A tyrosine, surrounded by leucines and a phenylalanine, marks a helical face of the periplasmic heavy metal sensor from Acidobacteriaceae. The binder here is a nanobody that reaches this face with all three CDR loops and part of its framework. The structures and every effect on binding are a model's plausible estimates, and none has been measured.

Target: MTGNSTASGSSSGSGVQFGPPRRWWDDKSAMKTVGISSEQKKNMDAIFDANKPAILSSYQSFLKEQSKLSAISKNSQADKASLFAQIDAVNQARASLQKTVAQMYLEIRQVMSSQQIEKLEKLQ

Starting nanobody: DVQLVESGGGSVQAGGSLRLSCAASGRTFSINAMAWFRQAPGKEREFVVAIMWLGDTTSYADSVKGRFTISVDNAKDTVYLQMNSLKPEDTAVYYCAALRFDLRTLDPKIYWGLGTQVTVSS

Structure prediction before any mutation:
Amino acid sequence: MTGNSTASGSSSGSGVQFGPPRRWWDDKSAMKTVGISSEQKKNMDAIFDANKPAILSSYQSFLKEQSKLSAISKNSQADKASLFAQIDAVNQARASLQKTVAQMYLEIRQVMSSQQIEKLEKLQ
Amino acid sequence: DVQLVESGGGSVQAGGSLRLSCAASGRTFSINAMAWFRQAPGKEREFVVAIMWLGDTTSYADSVKGRFTISVDNAKDTVYLQMNSLKPEDTAVYYCAALRFDLRTLDPKIYWGLGTQVTVSS
């Protein structure tokens, strides 16, 4: 069973969405509600650009490790040690991906005032 | 669930071109990235290309750089892989993958398609 949070609550209302969610600070409605200045948006864009390589690299690693685990599950000759090692590798790659994304969002919040953060949290 | 259906595979002679499609359906909202992998007989599945954030960022394996181009059609929830100057070593089953990422829990989910065969004869 796929454990998912549907993305329905994050839609900005175009009705057609394919690809990753927008950076929330690119949404003009969210920018106005939170009070994001042009300078803050410029800084957030720079943070996004700086973090992209690490996020992409961790994403590729996660896909690679997951693909290896899938291959082991098809091998009737796989031993316990190999299976457990690959499960560990997948979870390490998952954590790395989570950390690279969290790093970016933490940095994004650091360019915001406490009042803006409160407004952002109410939009959630 | 997200379902991915690849199409556009087939046989071509070396130097030819093919265009693969990966149509996403189901809960396609919040797909953060799409990727193509390929697997030749007897080899491990290998990375070909990824596209992230509505085409903002792409990354290609060195072996396909300059010959393959990934693109996205948001209206059709479809990713394309244009493969030019094909070589016999490009022969493989090509798999589409999608990553959905829950930004509140930071929990990534990967979905794979069933694959489409590409055969390049000399």

Numbering is sequential along each chain rather than by an antibody scheme. Every substitution is made in the current lead, initially the starting nanobody.

The first design changes F to S at position 101 and L to K at position 106, both in CDR3, and is predicted to bind more weakly. The phenylalanine rests on target L97 and V101, and the leucine on target A102. The variant has no reliable pose, so the loss of hydrophobic packing is only a plausible cause.

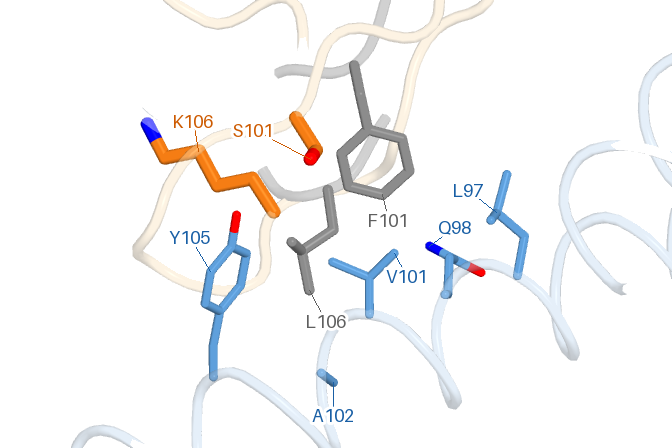
Substitutions at 101 and 106 near target L97, V101 and A102, with old side chains gray, new ones orange and target residues blue. Dashes in these pictures mark polar contacts in a single prediction; the description keeps to bonds found in a majority of the models.

With F to Y at position 29 in CDR1 and L to T at position 54 in CDR2, the nanobody is predicted to bind much more tightly. The pose shifts: residue 29 trades packing on target Q17 for a backbone hydrogen bond to R22, which binder T28 also gains. Residue 54, formerly grazing target F18, now packs on F48. The benefit cannot be divided between the substitutions, and both enter the current lead.

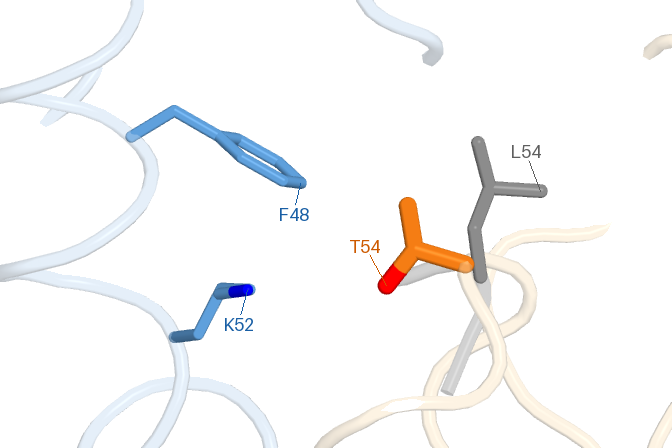
L to T at position 54 near target F48 and K52, with the old binder overlaid on the new pose.

Combining I to P at position 31, R to I at position 104 and I to M at position 110 gives much weaker predicted binding, with no dependable pose. In the lead, I31 makes a backbone hydrogen bond to target R22, R104 lies along S14 to V16, and I110 packs on F62, L63 and Q66. Proline lacks an amide hydrogen and may disrupt CDR1, though any of the three could be responsible.

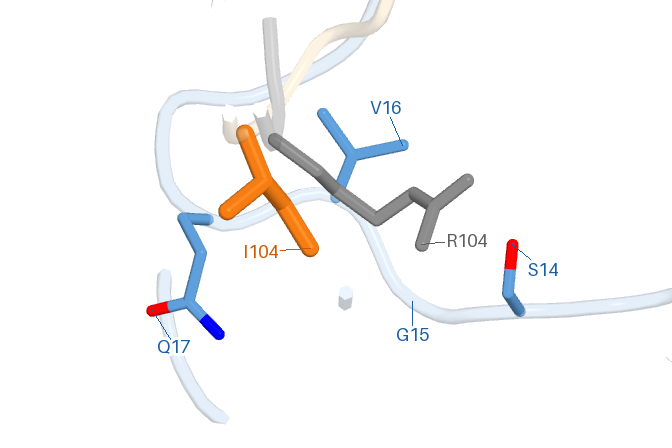
R to I at position 104 near target S14 to Q17, with the variant overlaid on the earlier pose.

The next design carries Y to H at position 29, L to N at position 103 and L to D at position 106. It is predicted to bind more weakly. Residues 29 and 106 keep their backbone bonds, but N103 gives up the leucine's packing on target P21 and Y105. A polar amide probably suits those rings poorly.

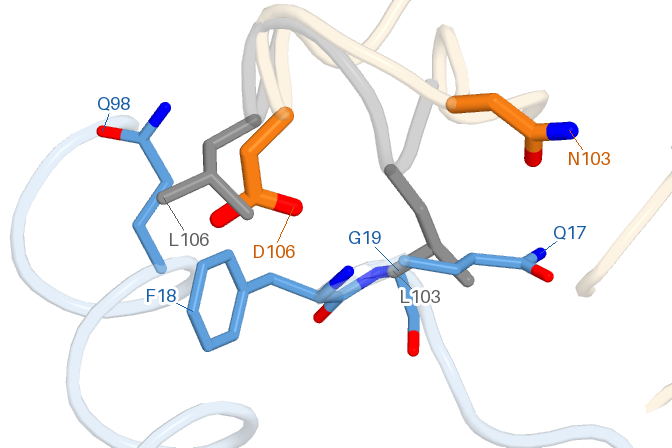
Substitutions at 103 and 106 near target F18 and Q98, with the old binder overlaid on the new pose.

I to V at position 31, T to S at position 54 and D to S at position 56 together make predicted binding much weaker. In a shifted pose, the smaller residues at 31 and 54 lose their hold on target R22 and F48. At 56, the salt bridge to target K52 becomes a hydrogen bond, a loss that relief from nearby D49's like charge apparently does not offset.

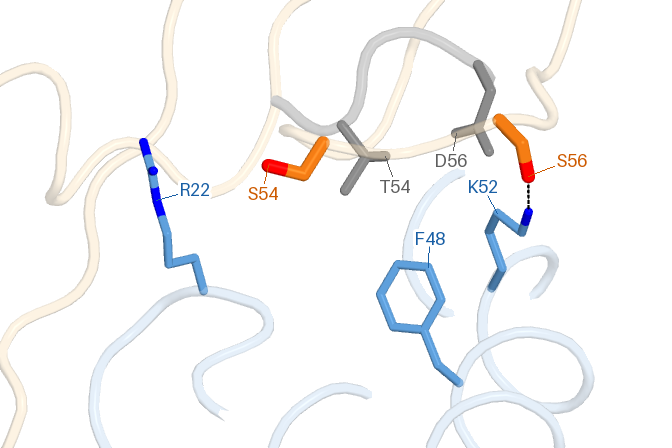
Substitutions at 54 and 56 near target R22, F48 and K52.

A design with Y to R at position 29 and L to N at position 99 is predicted to bind more weakly. The backbone bond to target R22 survives, while CDR3 residue 99 keeps target Y59 but loses F62. Placing an amide among aromatic rings may be costly, as may bringing two arginines together.

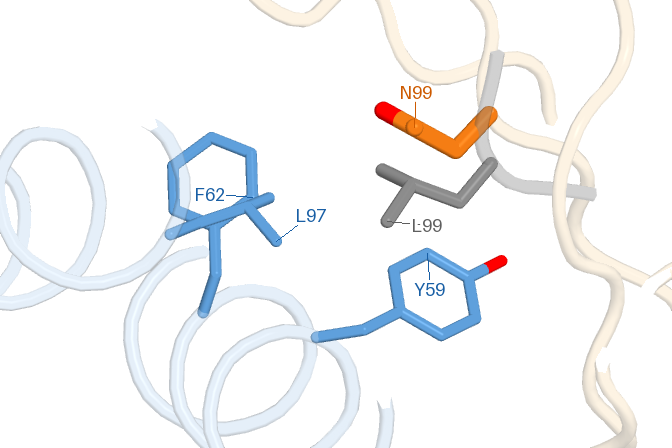
L to N at position 99 near target Y59, F62 and L97.

Much weaker binding is predicted for D to F at position 56, T to V at position 57 and P to V at position 108. Binder F56 packs on target F48 and K52 but cannot form the salt bridge, and V57 loosens from L56. Valine at 108 retains the proline's packing partners, so suspicion falls on CDR2. The pose also moves, costing T28 and I31 their bonds to target R22.

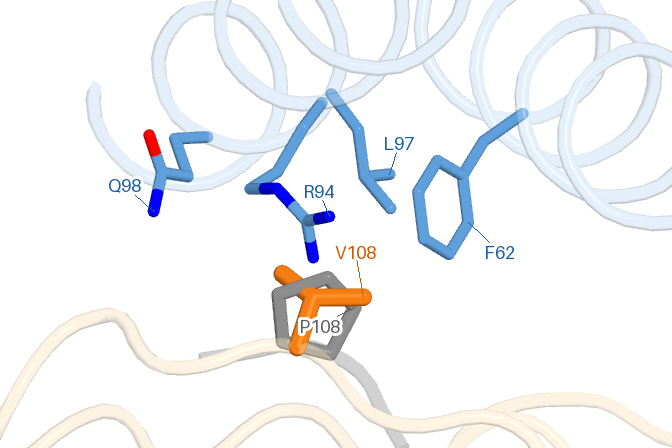
P to V at position 108 near target F62, R94 and L97.

On its own, T to M at position 28 is predicted to weaken binding. The backbone bond to target R22 disappears, and binder R104 leaves S14 to V16. Since methionine could make the same backbone bond, threonine presumably helps by shaping CDR1.

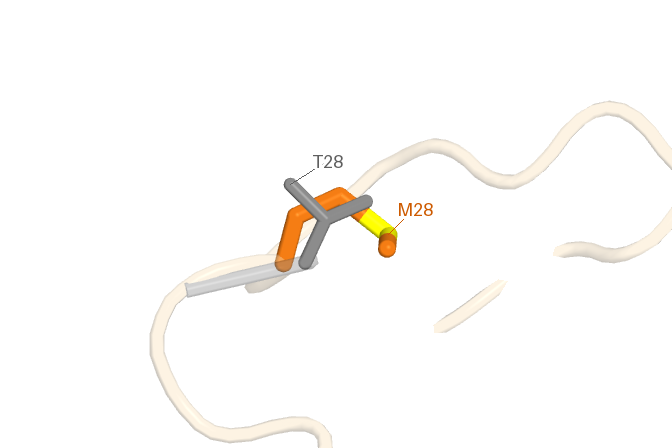
T to M at position 28, with no target residue close enough to draw.

Another single substitution, R to G at position 100, is predicted to bind more tightly. The arginine has no stable contact, whereas the glycine backbone hydrogen bonds to target Y59, as binder N32 now does too. Removing an idle side chain may let CDR3 settle closer to the tyrosine. The glycine joins the current lead.

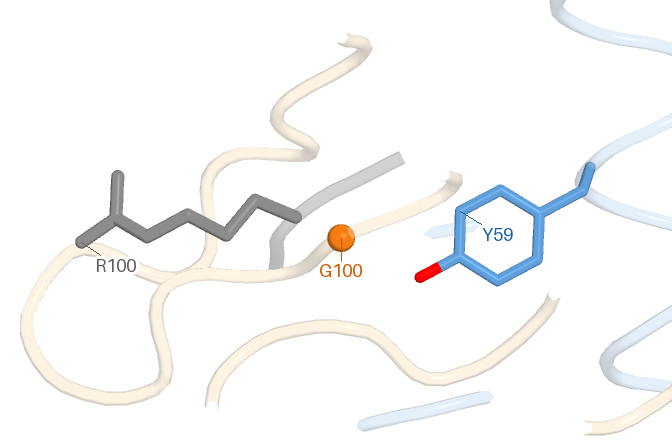
R to G at position 100 near target Y59.

The design with N to Q at position 32 and P to I at position 108 is predicted to bind more tightly and becomes the current lead. Both residues keep their partners: target Y59 for 32, and F62, R94 and L97 for 108. Isoleucine may fill that largely hydrophobic patch better, and binder W53 gains packing on target R23 and F48, but the contacts do not settle the cause.

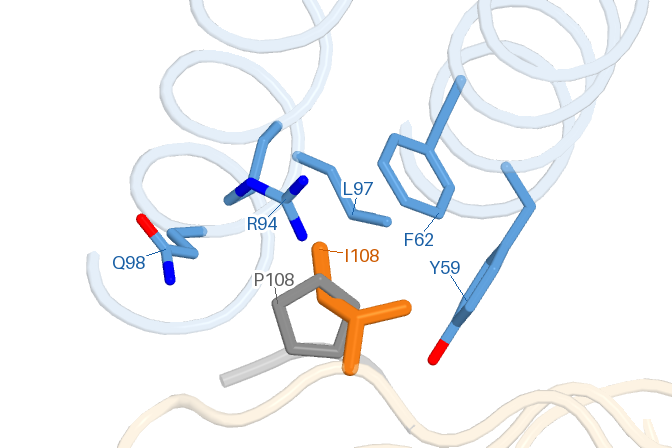
P to I at position 108 near target F62, R94 and L97.

Y to F at position 29, I to M at position 51 and I to T at position 110 leave predicted binding about the same. Residue 29 slips off target P21, residue 51 still only brushes L56, and residue 110 moves from Y59 and L63 to F62. Gains and losses in the shifted pose seem to cancel, and the lead stays.

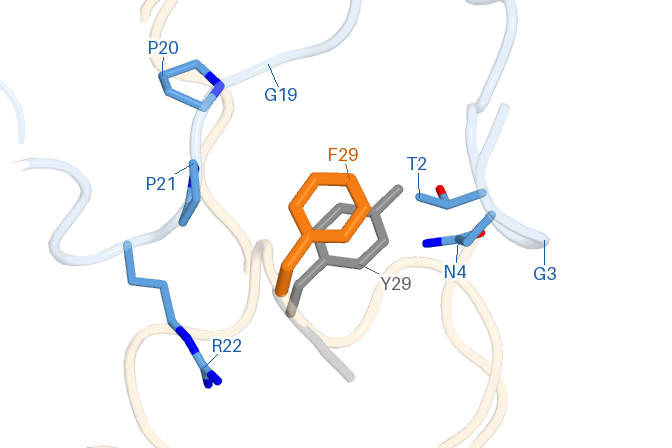
Y to F at position 29 near target G19 to R22.

Three CDR3 substitutions, L to A at position 99, L to P at position 103 and I to V at position 110, give tighter predicted binding. Alanine still touches target Y59, proline packs on F18 and P21, and valine covers F62 and L63. Binder G100 loses its bond to Y59, while framework F37 and F47 gain target K64. Compact nonpolar side chains may allow a closer fit, and all three are carried forward.

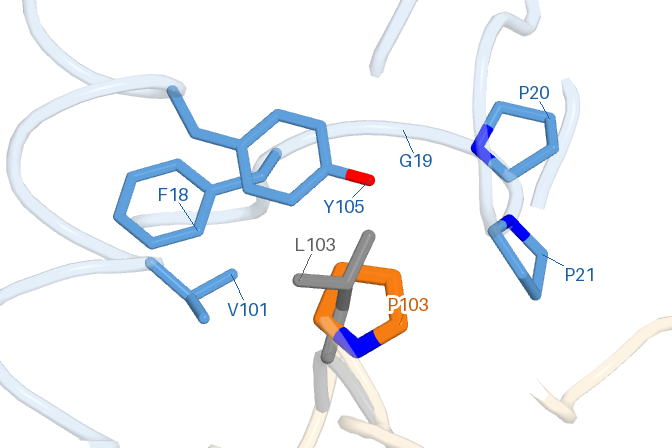
L to P at position 103 near target F18 and P21.

With Q to N at position 32 and R to V at position 104, predicted binding is essentially unchanged, and neither is kept. Either amide at 32 bonds to and packs on target Y59, and either residue at 104 hardly reaches the target. This hints that the earlier gain from positions 32 and 108 owed more to the isoleucine.

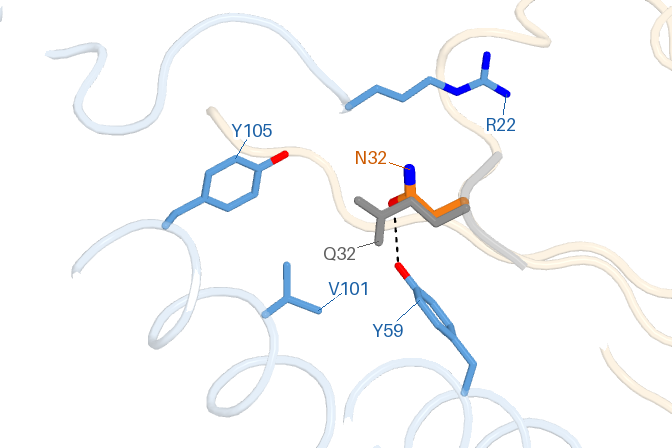
Q to N at position 32 near target Y59.

A design pairing F to W at position 101 with P to L at position 103 is predicted to bind much more weakly. Residue 101 loses its backbone bond to target Y59 and moves from Q98, A102 and Y105 toward I55 and L97. Residue 103 leaves target F18, and binder Q32 loses Y59 as the pose shifts. Leucine served at 103 in earlier leads, so tryptophan's bulk is the likelier culprit.

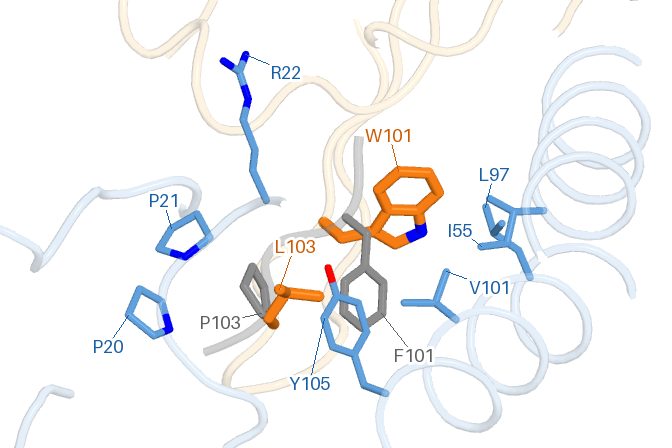
Substitutions at 101 and 103 near target P21, I55, V101 and Y105.

F to L at position 101, taken alone, is predicted to bind about as tightly as the lead, which is retained. Leucine preserves the backbone bond to target Y59 and packs on L97, Q98 and V101. The position seems to need a hydrophobic side chain of moderate size, aromatic or not.

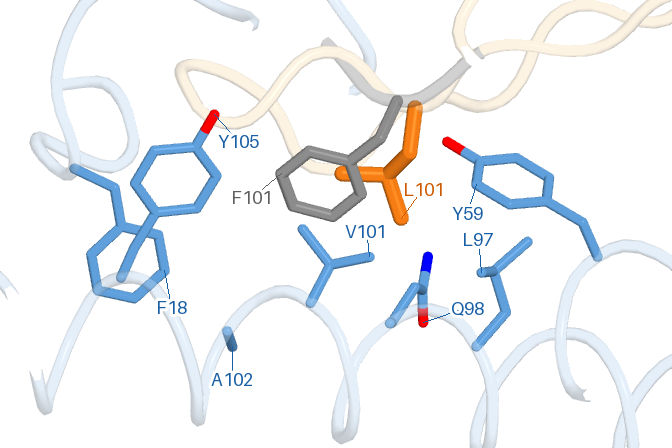
F to L at position 101 near target Y59, L97, Q98 and V101.

The best design, predicted to bind much more tightly than the start, carries Y29, Q32, T54, A99, G100, P103, I108 and V110.

Its sequence: DVQLVESGGGSVQAGGSLRLSCAASGRTYSIQAMAWFRQAPGKEREFVVAIMWTGDTTSYADSVKGRFTISVDNAKDTVYLQMNSLKPEDTAVYYCAAAGFDPRTLDIKVYWGLGTQVTVSS

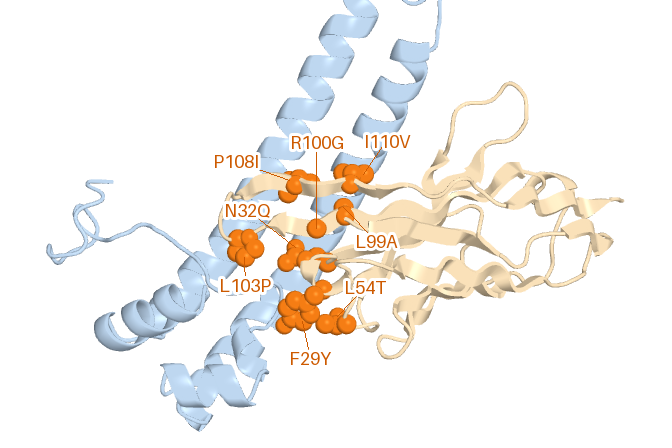
The whole final complex, with the target pale blue, the binder pale orange and side chains that differ from the start as orange spheres.

The predictions favor a binder that surrounds target Y59 with an amide at 32, small residues at 99 and 100, and a backbone bond from 101. The neighboring helical surface prefers nonpolar partners: phenylalanine or leucine at 101 against target V101, isoleucine at 108 against F62 and L97, and valine at 110 against F62 and L63. At the edges, the favored design keeps CDR1 backbone bonds from T28, Y29 and I31 to target R22, proline at 103 on F18 and P21, threonine at 54 on F48, and aspartate at 56 opposite K52.

The predictions argue against methionine at 28 and arginine at 100. Less certainly, because these substitutions come in groups, they disfavor polar residues at 99, 101, 103 and 106, tryptophan at 101, replacing I31, and giving up the salt bridge at 56.